The target was a head-tail adaptor protein from Selenomonadaceae.

Target sequence: MIVTSRMRHRINLRKPEDTMDDIHGYETSYTTVQTVWAEFLKPGFVSKTILGDAAAVEVTQGMRIRATTIGKGWRVSEGEHEYDVLHVDDTTPGEMILTTTEVHS

Starting minibinder: MSERSEKFLIELFYSLLPSAKKIPGGPFYEASLSFEADGKKISIEMQASLEDGEIEELEFIVLDNDKVIEDDEEIEKYLPIIEDYFRKNQ

All structures and effects on binding described here came from a prediction model, and none was measured in the laboratory.

Applied to the starting binder, our first reference, E57L was predicted to be severely detrimental to binding. Glu57, on the binder's third strand, had only grazed target Ile2, yet with leucine there the model could not place the binder reliably. So slight a contact did not explain the loss.

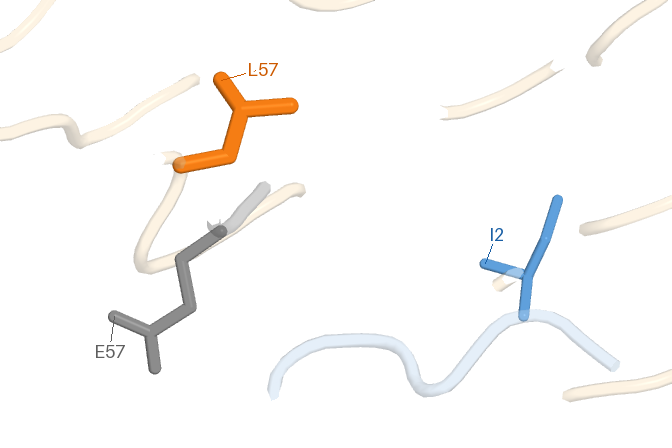
E57L beside target Ile2, with the old side chain in gray, the new one in orange and the target in blue. Dashes in these pictures mark polar contacts in a single prediction; the discussion ignores those that don't recur across predictions.

Scoring E59M suggested much poorer binding. Binder Glu59, on the same strand, had hydrogen-bonded to target Thr4 and the backbone of Arg6 and Met7, while resting against Thr4, Ser5, Met7 and Trp37. Methionine offered similar reach without the carboxylate, and losing those bonds probably explained why no convincing complex emerged.

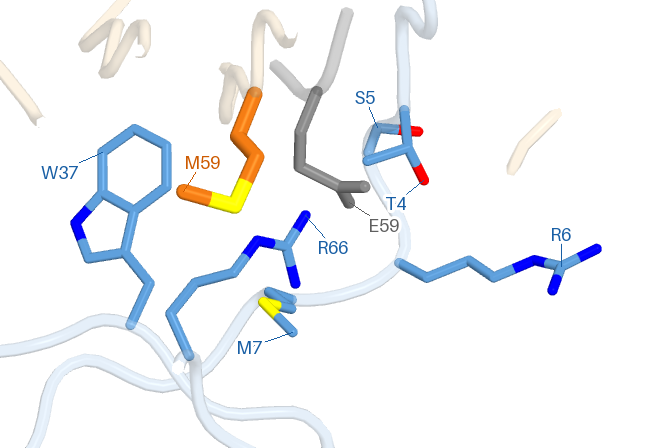
E59M among target Thr4, Ser5, Arg6, Met7, Trp37 and Arg66.

Versus the reference, the E59Y candidate was probably a far weaker binder. It too lacked a dependable pose. Tyrosine can form hydrogen bonds, but a hydroxyl on a bulky ring apparently could not replace the charged group of glutamate.

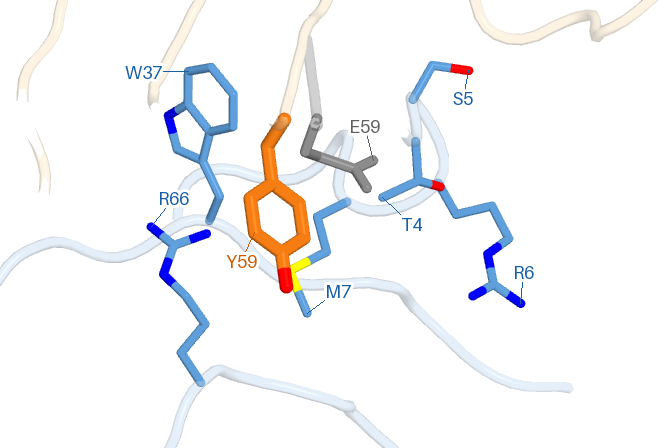
E59Y with target Thr4 through Met7, Trp37 and Arg66.

Per the model, binding after I10N, E45Y and L58Y together moved sharply downward. In the binder, Ile10 on the first helix had touched target Met1 and Val3, and Glu45 on the second strand had formed a salt bridge with target Arg10. Binder Leu58 had lain against target Val3 and paired its backbone with Ile2 and Thr4. Placement became uncertain, and with both packing and charge altered, no single mutation could be blamed.

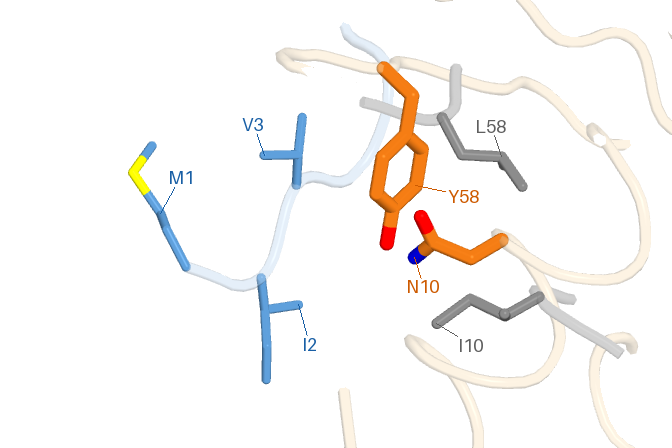
L58Y and I10N near target Met1, Ile2 and Val3.

After I61W, the predicted affinity was higher, and this candidate became the reference. Ile61, on the binder's third strand, had rested on target Arg8 and Trp37. The indole kept Trp37, exchanged Arg8 for Ser5 and Met7, and donated a hydrogen bond to the Met7 backbone.

The binder also shifted, changing the register of its strand pairing. Its Leu58 now paired with target Met1 and Val3, its Phe60 with target Val3 and Ser5, and its Glu59 formed a salt bridge with target Arg66. Binder Met1, Glu6 and Ile10 gathered around target Ile2. The gain could have come from the new side chain, the rearrangement or both.

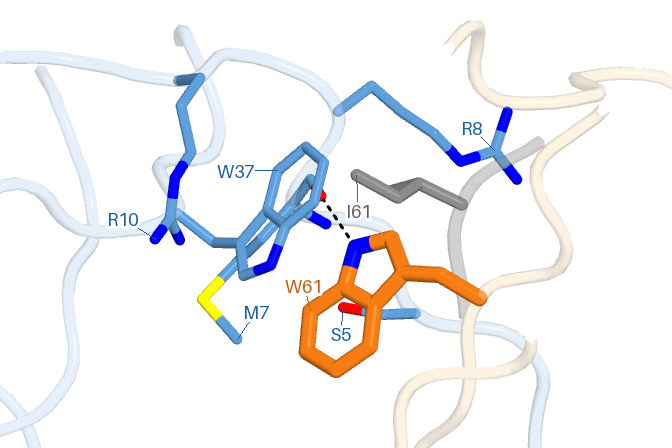
I61W with target Ser5, Met7, Arg8, Arg10 and Trp37.

Applied to this new reference, W61L was predicted to be roughly neutral for binding, so Trp61 stayed. Leucine settled against target Arg8, Arg10 and Trp37, and the binder's N-terminal region returned to its earlier contacts. The indole's hydrogen bond thus seemed dispensable, with hydrophobic contact on Trp37 the common feature. The contacts did not explain why leucine matched tryptophan when isoleucine had not.

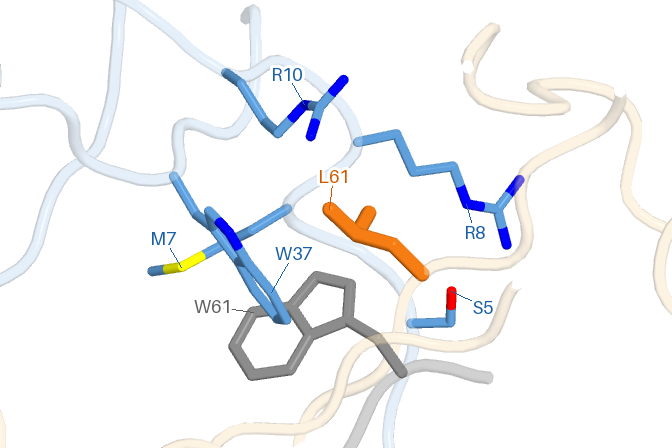
W61L with target Ser5, Met7, Arg8, Arg10 and Trp37.

Scoring E6A, P27K and F60E together suggested far poorer binding, with no trustworthy pose. Binder Glu6 had touched target Ile2, and the binder's loop residue Pro27 had only skimmed target Gly94. Binder Phe60 had covered target Ile2, Val3 and Thr4. A charge on that largely nonpolar patch was a plausible cause, although it was not tested alone.

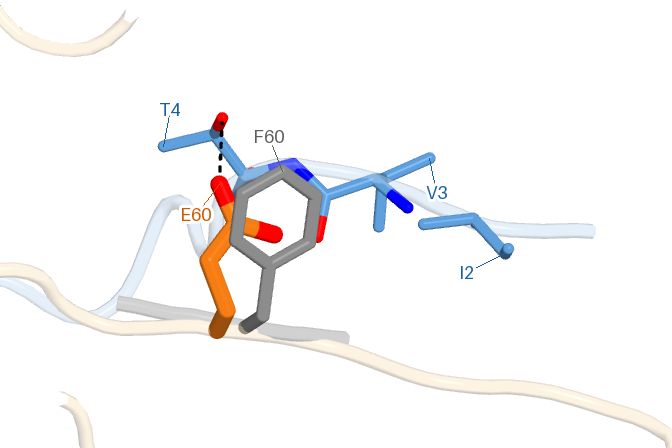
F60E against target Ile2, Val3 and Thr4.

Versus the reference, the I75T candidate was predicted to be about as good a binder, and it was not retained. On the binder's second helix, threonine touched target Thr4 as isoleucine had, while binder Val68 picked up target Arg8. Either β-branched side chain seemed adequate.

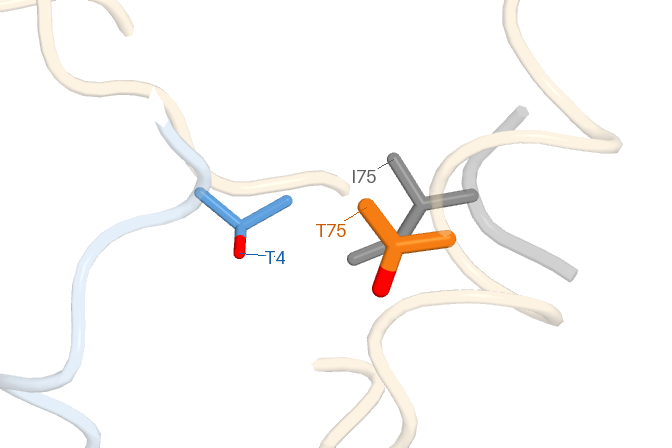
I75T beside target Thr4.

Per the model, binding after E59A fell steeply. Alanine could supply neither the hydrogen bond to target Ser5 nor the salt bridge to target Arg66, and the binder had no well-defined position. Since a small residue failed too, crowding alone was unlikely to explain the earlier losses here.

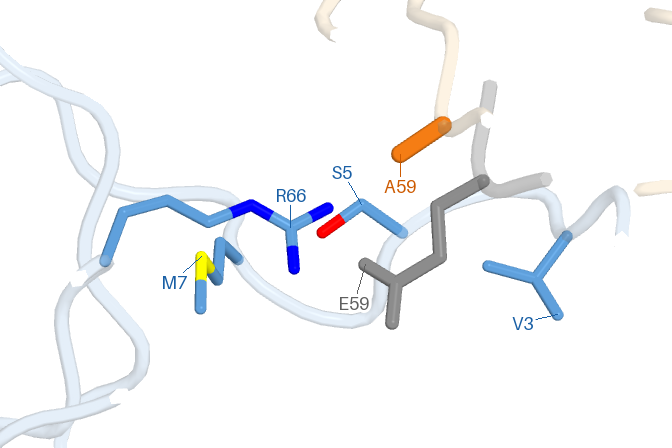
E59A among target Val3, Ser5, Met7 and Arg66.

After E45R, the computed affinity was lower. Binder Glu45 had leaned on target Trp37 and hydrogen-bonded to it, whereas arginine scarcely reached the ring and the pose shifted. Losing that acceptor, and bringing positive charge toward an arginine-rich surface, may both have contributed.

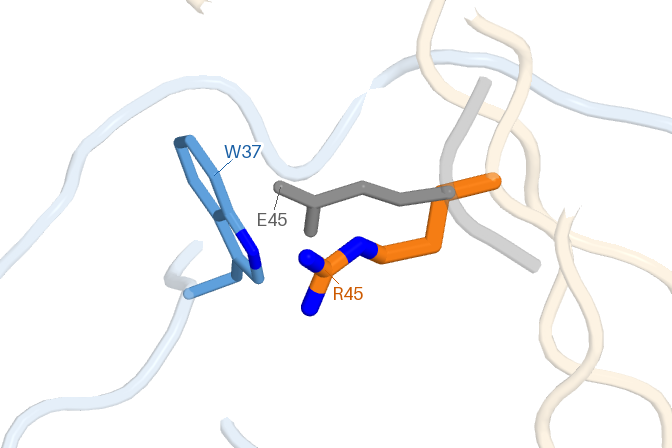
E45R beside target Trp37.

The W61D mutation was predicted to be highly detrimental to binding. Binder Trp61 had lain against target Ser5, Met7 and Trp37, and with aspartate no reliable arrangement was found. Isoleucine, leucine and tryptophan had all supported a complex, so this site appeared to need nonpolar bulk that a short, charged residue lacked.

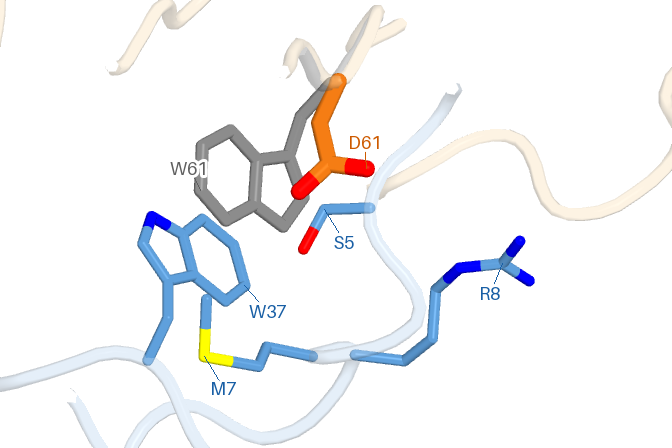
W61D laid onto the earlier design's pose, with target Ser5, Met7, Arg8 and Trp37.

Scoring F60H, L63M and E70M together suggested poorer binding. Binder His60 preserved the strand pairing and added hydrogen bonds to target Thr4 and the Val3 backbone, but gave up packing against Ile2 and Val3. The binder's Met63, on the third strand, and Met70, in the following loop, gained contact with target Trp37 and Arg8 respectively. Meanwhile, target Thr4 lost its hydrogen bond with binder Asp72 and its contact with binder Ile75. The additions apparently did not repay the losses, though the mutations could not be judged separately.

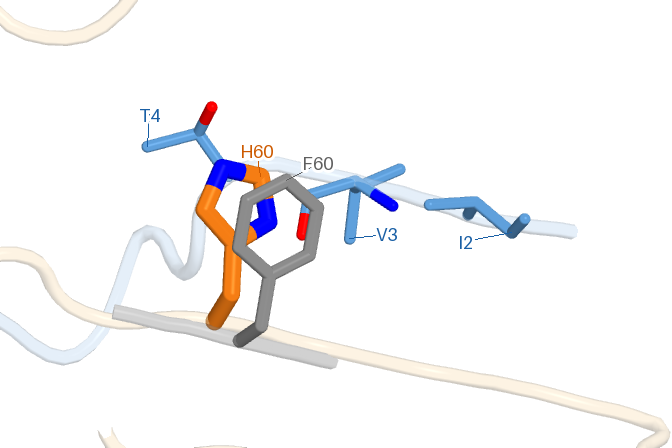
F60H against target Ile2, Val3 and Thr4.

Versus the reference, the E59S candidate was expected to be a much weaker binder. The model could not settle on a complex. Serine was polar, but uncharged and presumably too short to link target Ser5 and Arg66 as glutamate had.

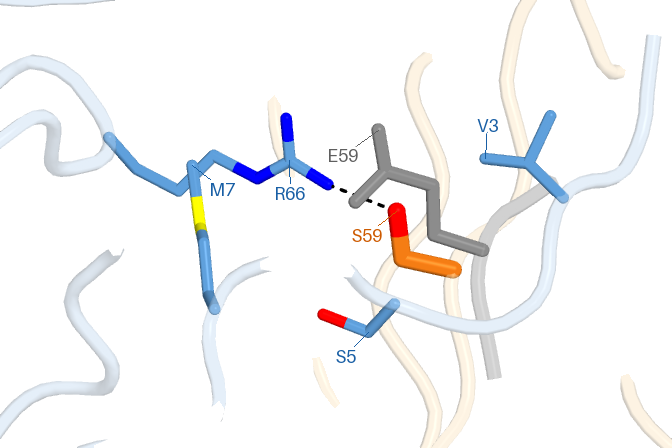
E59S among target Val3, Ser5, Met7 and Arg66.

Per the model, binding after I23E moved downward. Ile23, in the loop after the binder's first helix, had rested against target Arg66. Glutamate hardly touched that arginine and formed no salt bridge with it, suggesting that an opposite charge nearby was of little use without suitable geometry.

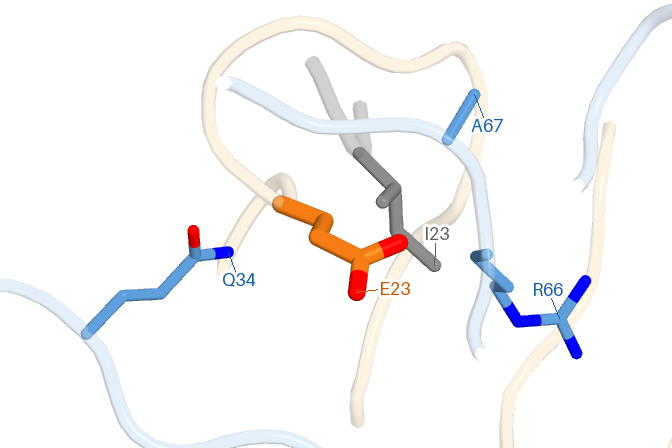
I23E near target Gln34, Arg66 and Ala67.

After P24I, G25Y and L58Y together, the predicted affinity was far lower, and no credible pose remained. In the binder's loop, Pro24 had brushed target Gln34, Ala67 and Thr68, and Gly25 had brushed Ala67. Binder Leu58 had sat against target Ile2. Larger residues might have crowded either site. L58Y had also appeared in an earlier steep loss, which made it suspect without isolating it.

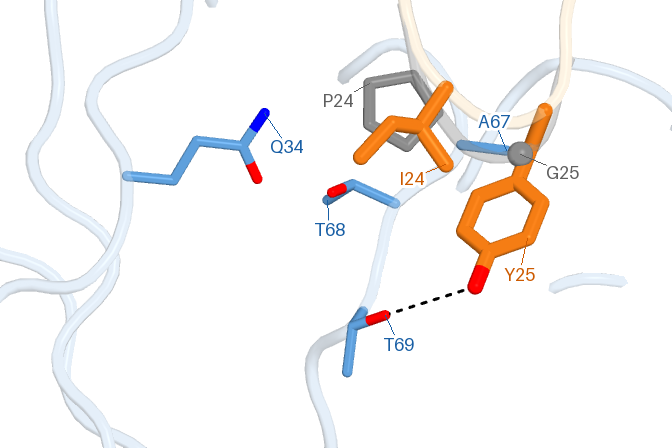
G25Y and P24I near target Gln34, Ala67, Thr68 and Thr69.

Applied to the reference, F28W was predicted to be beneficial for binding, and it was carried forward alongside I61W. On the binder's first strand, Phe28 had lain against target Arg66. Tryptophan kept that contact and reached target Gly94, although binder Trp61 no longer packed against target Met7. The broader, electron-rich ring plausibly made a better partner for arginine.

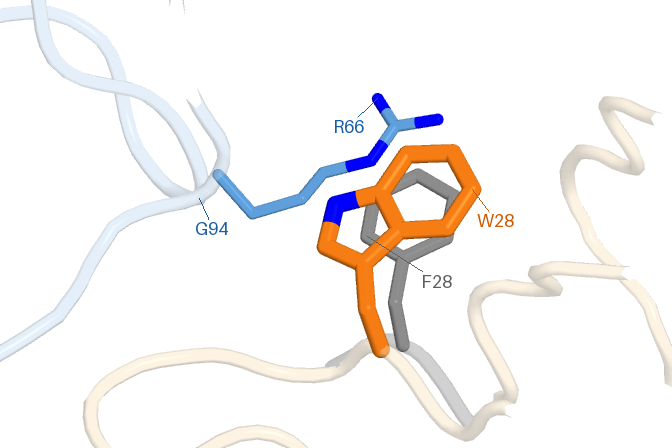
F28W with target Arg66 and Gly94.

Scoring I23L, G25A and E76F together suggested better binding, and all three were kept. Binder Ala25 now nestled against target Arg66 and Ala67, while Leu23 loosened the contact that isoleucine had made with Arg66. Phe76, on the binder's second helix, just reached target Thr4, where glutamate had made no lasting contact. Elsewhere, binder Trp61 regained target Met7, and binder Asp72 added packing against target Thr4 and a salt bridge to Arg8. The alanine methyl was an attractive explanation, but the credit belonged to the set.

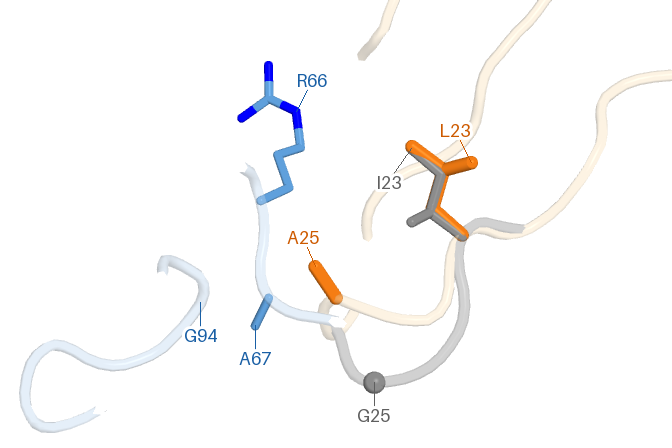
G25A and I23L near target Arg66, Ala67 and Gly94, with the old binder laid onto the new pose.

That candidate was the best overall, carrying I23L, G25A, F28W, I61W and E76F. It was predicted to bind far better than the starting design, with a confidently modelled interface.

Final sequence: MSERSEKFLIELFYSLLPSAKKLPAGPWYEASLSFEADGKKISIEMQASLEDGEIEELEFWVLDNDKVIEDDEEIFKYLPIIEDYFRKNQ

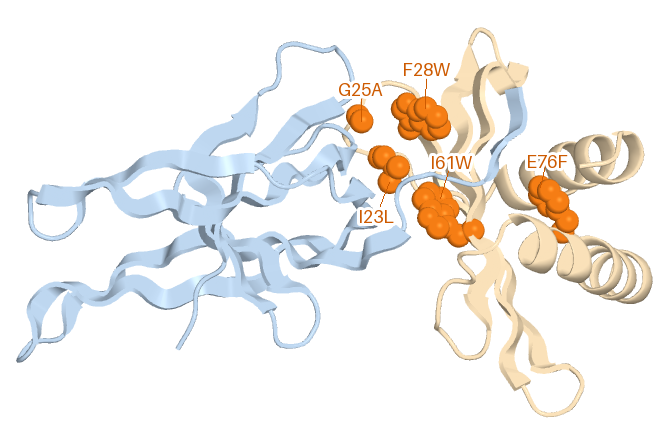
The final complex, with the target in pale blue, the binder in pale orange and the side chains that differ from the start as orange spheres.

The predictions favored a binder whose third strand paired with the target's N-terminal residues through the backbones of binder positions 56, 58 and 60. Nonpolar side chains accompanied that pairing, with binder Ile10, Leu58 and Phe60 around target Ile2. Binder position 59 called for glutamate, facing target Ser5 and Arg66, and position 61 for a hydrophobic residue against target Trp37, preferably tryptophan or leucine. Binder Glu45 supplied a hydrogen bond to the same Trp37. Around target Arg66, the model preferred tryptophan at binder position 28 and, as part of a combination, a small alanine at 25. On the binder's second helix, Asp72 engaged target Thr4 and Arg8, and position 75 accepted isoleucine or threonine.

The predictions argued against replacing binder Glu59, putting leucine at 57, reversing the charge at 45, or introducing acidic residues at 23 or 61. Polar residues at 60, tyrosine at 58 and added bulk at 24 and 25 also looked unfavorable, though that evidence came only from combined mutations.